# Fitting a nanobody to a helical face of Cas2

The site considered here, on the CRISPR-associated endoribonuclease Cas2 from the TACK group, poses a problem of mixed chemistry. Its helices display leucine, phenylalanine and valine among charged side chains of both signs. A binder has to cover the nonpolar surface without leaving those charges buried and unpaired.

The target sequence is: MYTLVIYDIPDDGVRVKVSDLCKRFGLARIQKSAFLGDLSSSVRKELVAALRRVLGERDGNIQVFVICRADLSLRTVIGKPFHEYISEAGDLFV

The starting nanobody (VHH) is: QVQLQESGGGLVQAGGSLRLSCAASGSTDGIIMTGWYRQAPGKQRELLASIFAEGATLYADSVKDRFTISRDNAKNTVYLQINSLKPEDTAVYYCNSLKWLSGPDMADYWGQGTQVTVSS

All structures here are modelled, and every effect on binding is calculated rather than measured. Residues are numbered sequentially along each chain, not by an antibody scheme. Each candidate is made from, and compared with, the parent sequence, meaning the best design so far.

At the start, the binder's Met33 in CDR1 lies against the target's Arg24 and Phe25, while CDR2 covers Phe25, Val43 and Glu46. CDR3 rests on Leu21 and the stretch from Ala50 to Arg58, and forms salt bridges with Lys17 and Arg24.

## CDR2 and the surface around Arg24 and Phe25

Mutating leucine 58 to glutamate is predicted to weaken binding greatly. In the parent sequence this CDR2 leucine rests on the target's Phe25, whereas the candidate cannot be placed reliably on the target. A negative charge may be unwelcome here, though there are no new contacts to confirm it.

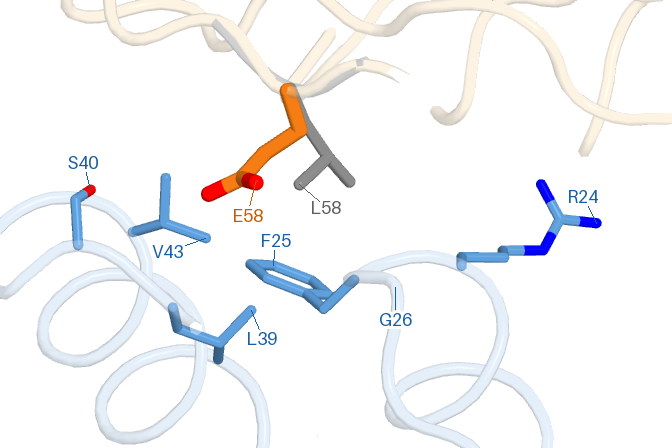
Leucine 58 to glutamate, overlaid on the parent's pose, with the old side chain gray, the new one orange, and target residues Arg24, Phe25, Gly26, Leu39, Ser40 and Val43 blue. Each close-up shows one of several predicted models, with close polar atoms joined by dashes; the description keeps to bonds found in a majority of the models.

Changing glutamate 54 to leucine weakens predicted binding. The binder's Glu54 lies against the target's Glu46, so removing one of two neighboring acids might seem helpful. Yet the leucine candidate has no dependable pose, and the contacts leave the loss unexplained.

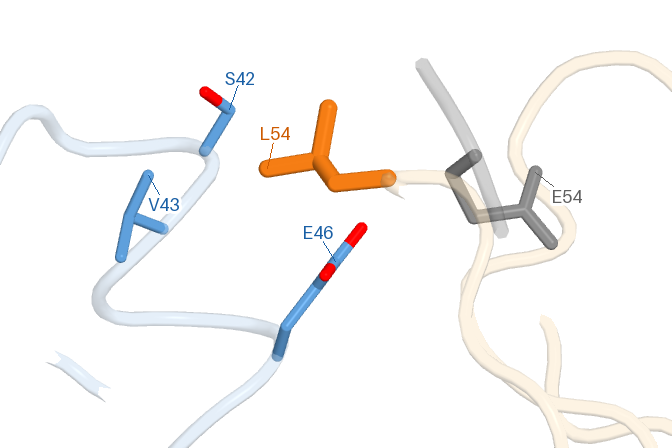
Glutamate 54 to leucine, with the target's Ser42, Val43 and Glu46.

Alanine 56 to valine leaves predicted binding about the same. Alanine only grazes the target's Ser42, Val43 and Glu46, while valine settles against Ser42 and Val43. Closer contact does not automatically pay, and the parent sequence keeps alanine.

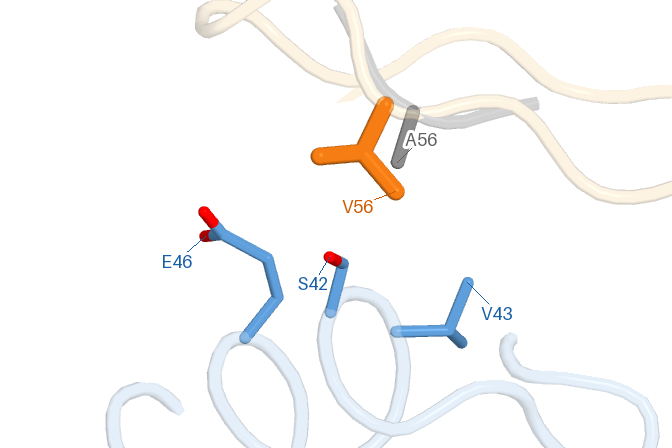
Alanine 56 to valine, beside the target's Ser42, Val43 and Glu46.

In CDR3, leucine 98 to serine is predicted to weaken binding sharply. The leucine makes only light contact with the target's Leu21 and Arg24, but with serine the pose becomes uncertain. Leu98 may help shape the loop, a role that its target contacts would not reveal.

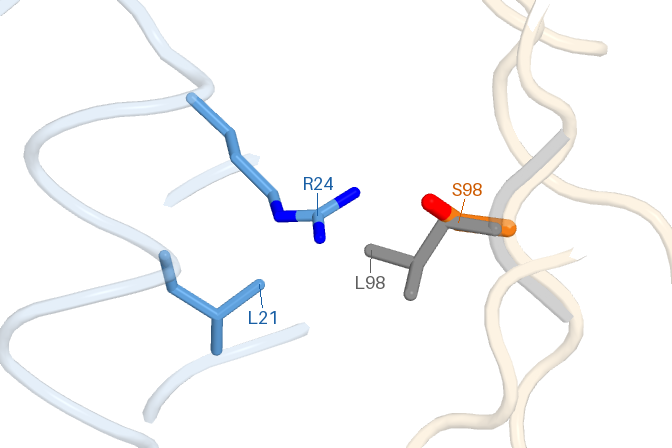
Leucine 98 to serine, overlaid on the parent's pose, with the target's Leu21 and Arg24.

A candidate combining glutamate 54 to threonine with aspartate 108 to glutamate is expected to bind far more weakly. The original residues touch the target's Glu46 and form a salt bridge with its Arg24, respectively, and no trustworthy pose emerges once they change. A longer acid could misalign the bridge, but either mutation may be responsible.

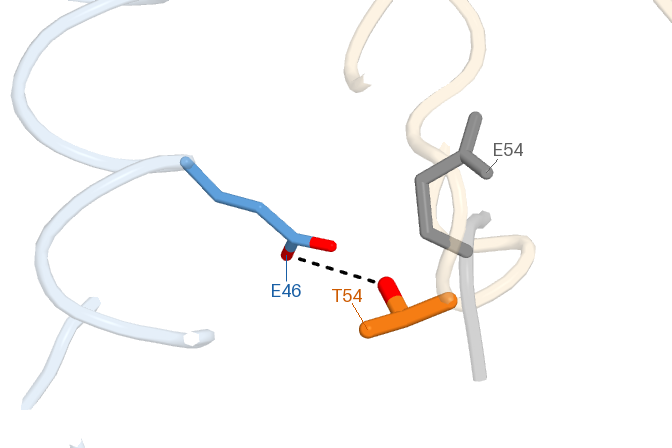
Glutamate 54 to threonine, with the target's Glu46.

With alanine 56 to leucine, computed binding is essentially unchanged. Leucine leans on the target's Ser42 in place of alanine's glancing contacts. As with valine, extra nonpolar bulk seems tolerated but unrewarded, so the starting design remains the parent sequence.

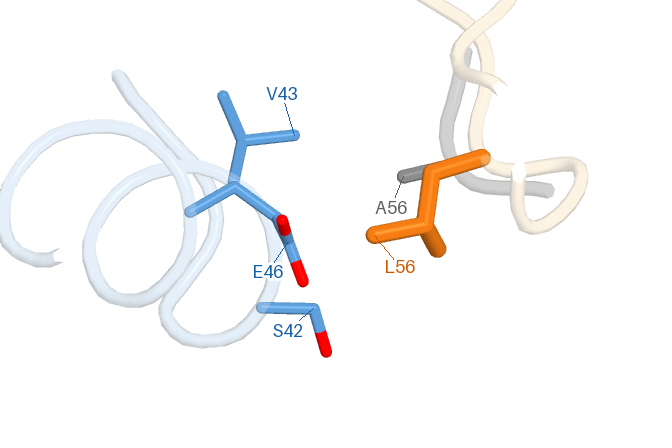
Alanine 56 to leucine, near the target's Ser42, Val43 and Glu46.

## The CDR3 rim and the CDR2 backbone

Serine 102 to aspartate is predicted to strengthen binding. Neither residue holds a steady contact with the target, so direct contacts do not explain the gain. One possibility is longer-range attraction, since CDR3 faces the target's basic Lys17, Arg53 and Arg58. Asp102 joins the parent sequence.

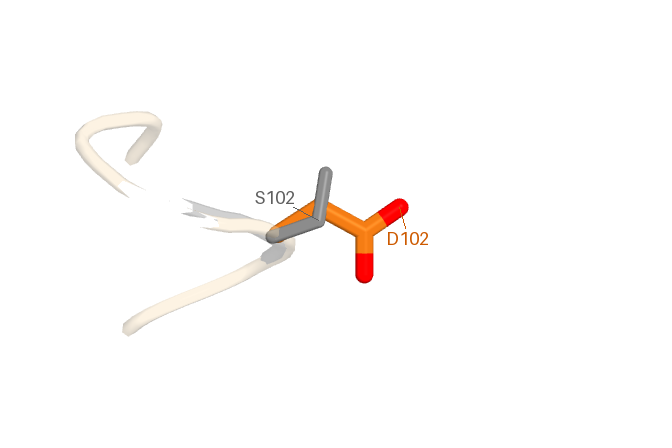
Serine 102 to aspartate, with no target residue close enough to draw.

Mutating leucine 58 to lysine strengthens predicted binding greatly, and this candidate becomes the parent sequence. The side chain trades the target's Phe25 for Leu39. Elsewhere in CDR2, the backbones of Ala53 and Gly55 gain hydrogen bonds to the target's Glu46, and Ala56 closes onto Val43.

Lysine offers a nonpolar stem with a positive tip, which may suit a spot near the target's Asp38 and let the loop seat around Glu46. That reading also fits the poor result with glutamate at this position.

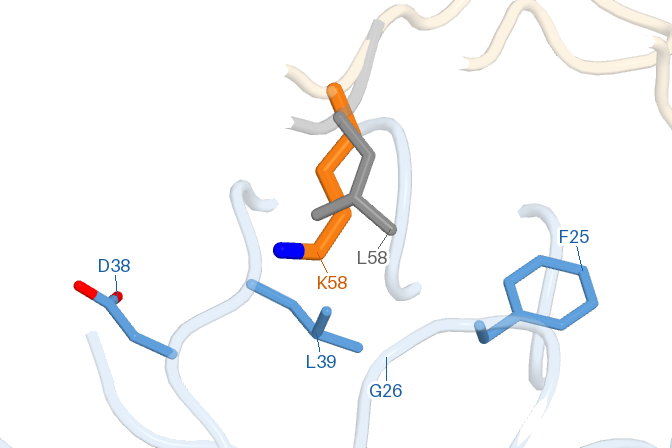
Leucine 58 to lysine, with the target's Phe25, Gly26, Asp38 and Leu39.

Together, glutamate 54 to proline and aspartate 105 to glutamine are predicted to weaken binding severely. Gln105 only brushes the target's Lys17, where aspartate forms a salt bridge. Pro54 still touches the target's Glu46, but the backbone hydrogen bonds to it from binder positions 53 to 55 vanish, as does Phe52's contact with it.

Proline has no amide hydrogen to donate and glutamine has no charge, so both mutations plausibly contribute. New contacts from Lys58 to the target's Gly26 and Asp38 do not compensate.

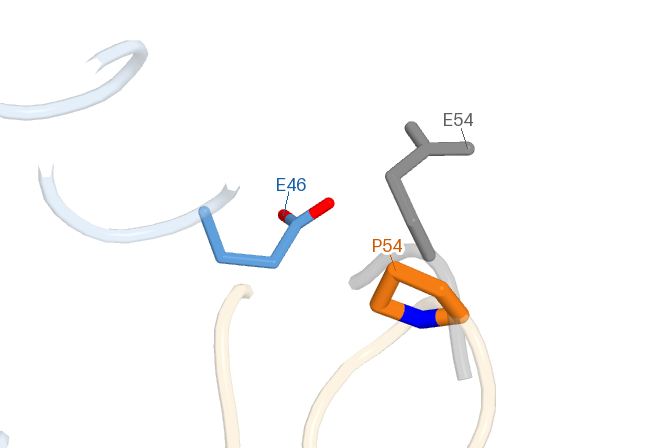
Glutamate 54 to proline, with the target's Glu46.

## The CDR1 edge and the span of CDR3

Glycine 30 to aspartate makes no appreciable difference to predicted binding. This CDR1 position has no lasting target contact before or after, so an added acid is evidently not useful everywhere. The mutation is not carried forward.

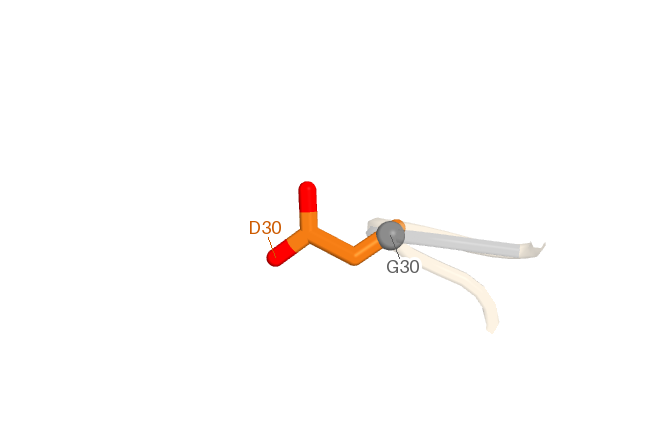
Glycine 30 to aspartate, with no target residue within drawing range.

Pairing alanine 53 to threonine with glycine 103 to leucine is predicted to strengthen binding, and both enter the parent sequence. Thr53 keeps the backbone hydrogen bond to the target's Glu46. Where Gly103 bonds through its backbone to the target's Arg53, Leu103 lies against that arginine and makes a backbone bond to Arg58 instead.

The binder's Trp100 also gains the target's Leu21, while Pro104 leaves Val54. Covering the nonpolar stem of an arginine is a plausible benefit of leucine, but neither mutation is tested alone.

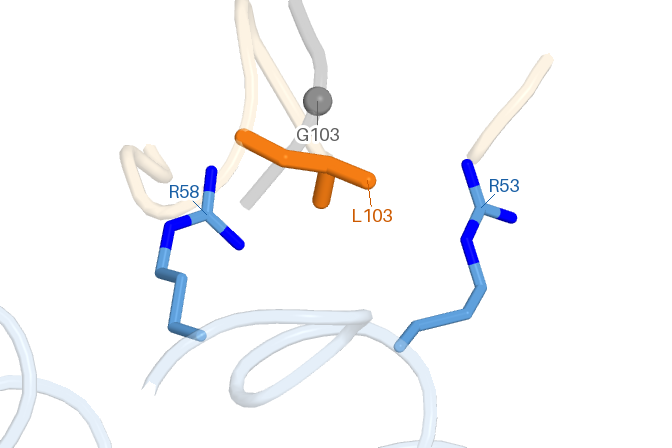
Glycine 103 to leucine, with the target's Arg53 and Arg58.

Predicted binding weakens on changing methionine 106 to isoleucine. Methionine spans the target's Lys17 and Leu21, whereas isoleucine reaches only Leu21. The binder also loses Asp105's salt bridge to Lys17 and Trp100's contact with Leu21, although Pro104 picks up the target's Val14. A long, flexible side chain seems to fit here better than a branched one.

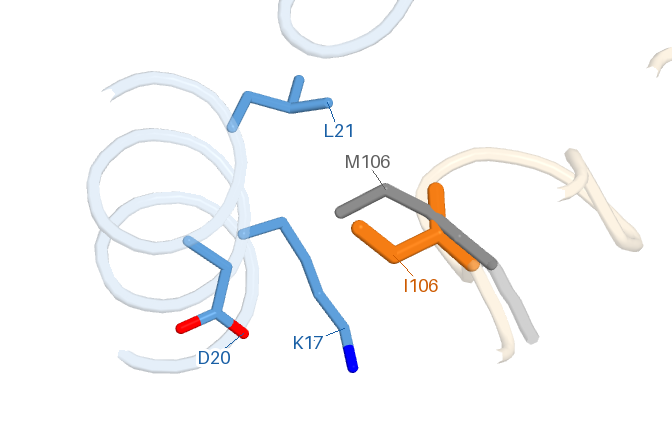
Methionine 106 to isoleucine, with the target's Lys17, Asp20 and Leu21.

Leucine 98 to tryptophan, made alongside leucine 103 to histidine, is predicted to weaken binding. Position 98 extends its reach from the target's Arg24 to include Asp20 and Leu21. His103 gives up leucine's contacts, touching the target's Val54 and hydrogen bonding to the backbone of Arg53 and Val54. Meanwhile the binder's Met33 loses Phe25, suggesting that the new contacts come at the expense of the existing fit.

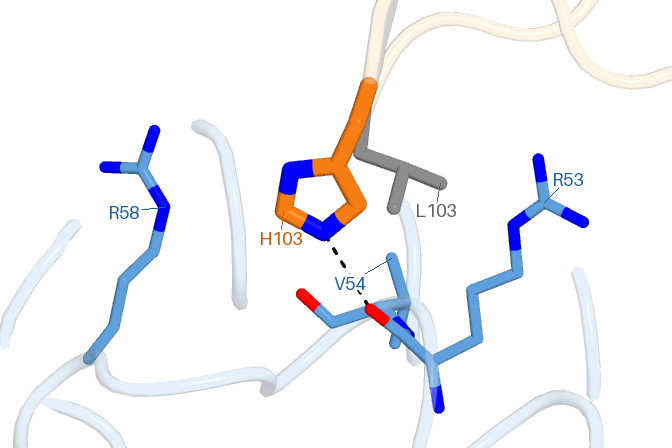
Leucine 103 to histidine, with the target's Arg53, Val54 and Arg58.

## The helix bearing Glu46 and its neighbors

Combining glycine 55 to tyrosine with leucine 98 to arginine greatly weakens modelled binding. In the parent sequence, Gly55 bonds through its backbone to the target's Glu46 and Leu98 rests on Arg24, but the candidate has no reliable placement. Tyrosine might strain the turn, or arginine might repel Arg24, and the two effects cannot be separated.

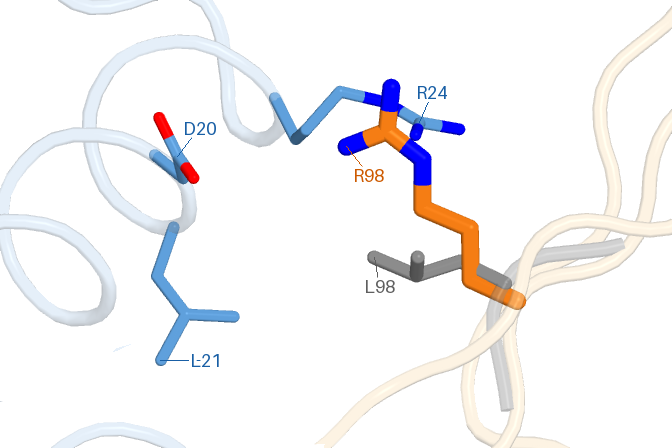
Leucine 98 to arginine, overlaid on the parent's pose, with the target's Desp20, Leu21 and Arg24.

Threonine 57 to isoleucine is predicted to leave binding much as it is. Both side chains merely skim the target's Val43, which suggests a peripheral position. Trp100 loses its contact with the target's Leu21 at no evident cost, and the parent sequence keeps threonine.

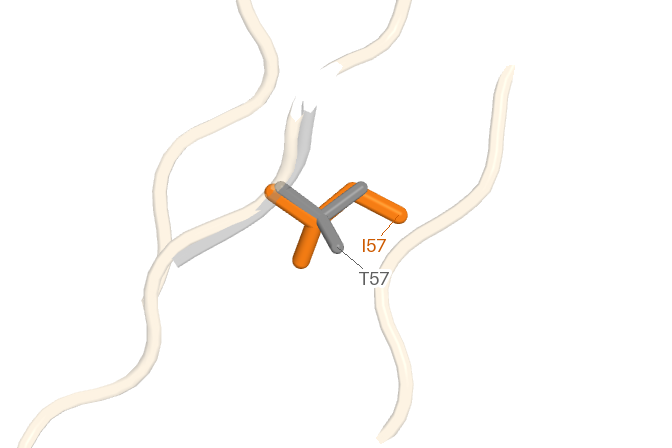
Threonine 57 to isoleucine, with no target residue near enough to show.

Changing tryptophan 100 to tyrosine is predicted to weaken binding greatly. Tryptophan covers the target's Leu21, Ala50, Arg53 and Val54. With tyrosine the pose shifts: the residue lies on Ala49, Ala50 and Arg53 and hydrogen bonds to Glu46 and the backbone of Ala50.

Other hydrogen bonds appear, but the binder's Ile32 loses the target's Phe25, and Phe52 and Thr53 lose their contacts with Glu46. The broad indole ring probably anchors the pose in a way that these polar contacts cannot replace.

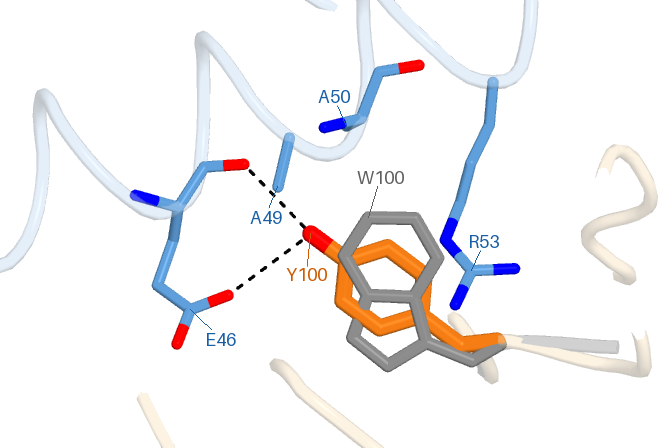
Tryptophan 100 to tyrosine, with the parent overlaid on the new pose beside the target's Glu46, Ala49, Ala50 and Arg53.

Much weaker binding is predicted for phenylalanine 52 to threonine. The ring bridges the target's Phe25, Val43 and Glu46, while threonine reaches only Glu46 and hydrogen bonds to it. The backbone bonds from the binder's Thr53 and Gly55 to that glutamate disappear. Phenylalanine thus appears both to cover nonpolar surface and to position CDR2.

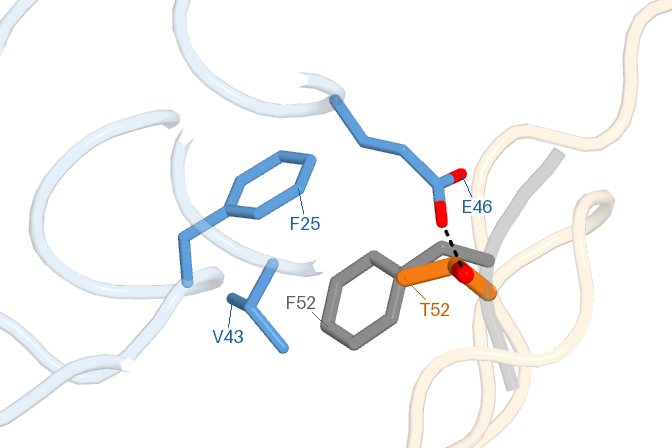
Phenylalanine 52 to threonine, with the target's Phe25, Val43 and Glu46.

Glutamate 54 to histidine plus alanine 56 to histidine produces a large drop in predicted binding. Both positions keep their backbone bonds to the target's Glu46, and His54 adds a side-chain bond to it. Position 56 loses the target's Val43, and Trp100 loses Leu21. These modest changes do not account for so large a drop, although two rings might crowd the turn.

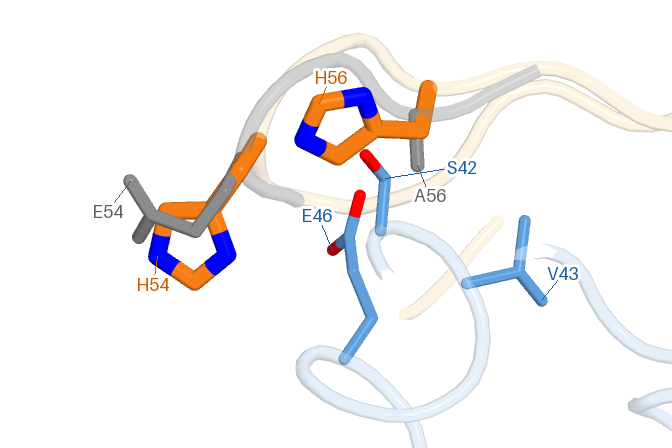
Alanine 56 to histidine and glutamate 54 to histidine, with the target's Ser42, Val43 and Glu46.

Phenylalanine 52 to leucine, together with alanine 56 to serine, is predicted to weaken binding sharply. Leucine retains the ring's partners, the target's Phe25, Val43 and Glu46. Serine, however, keeps only faint contact with Ser42 and Val43, and the backbone bonds from binder positions 53 to 56 to Glu46 are all lost. Either mutation could be unseating the loop.

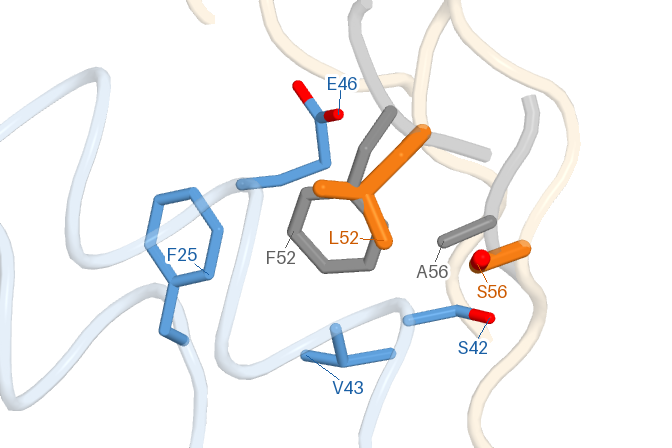
Phenylalanine 52 to leucine and alanine 56 to serine, with the target's Phe25, Ser42, Val43 and Glu46.

## The whole interface

The best design carries serine 102 to aspartate, leucine 58 to lysine, alanine 53 to threonine and glycine 103 to leucine. It is predicted to bind far more strongly than the starting nanobody, and its interface is modelled with confidence.

Its sequence is: QVQLQESGGGLVQAGGSLRLSCAASGSTDGIIMTGWYRQAPGKQRELLASIFTEGATKYADSVKDRFTISRDNAKNTVYLQINSLKPEDTAVYYCNSLKWLDLPDMADYWGQGTQVTVSS

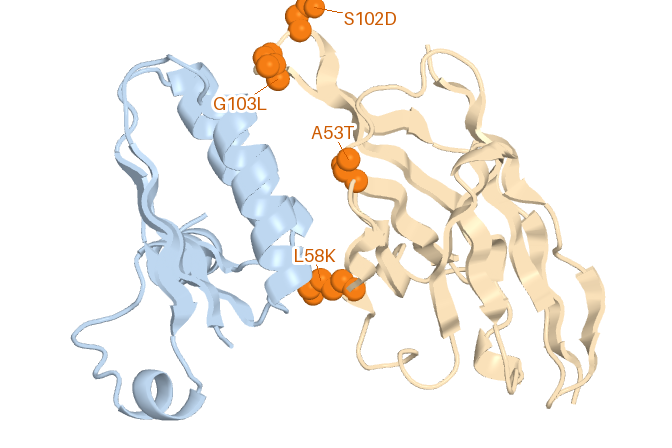
The whole final complex, with the target pale blue, the binder pale orange and the side chains that differ from the start as orange spheres.

The predictions favor a binder with large aromatic anchors: Phe52 over the target's Phe25 and Val43, and Trp100 across its Leu21, Ala50, Arg53 and Val54. Nonpolar support comes from the binder's Ile32, Met33, Leu98 and flexible Met106, with Leu103 favored in combination with Thr53.

For the target's charges, the models favor Asp105 opposite Lys17, Asp108 and Asn96 opposite Arg24, and the CDR2 backbone from positions 53 to 56 wrapped around Glu46. They prefer lysine at binder position 58 and aspartate at 102, and are indifferent to the changes tried at 30 and 57.

They disfavor shrinking the aromatic anchors, an acid at 58, serine at 98, isoleucine at 106 and leucine at 54. Above all, candidates that pull the CDR2 backbone away from Glu46 are predicted to bind much more weakly, even when they gain contacts elsewhere.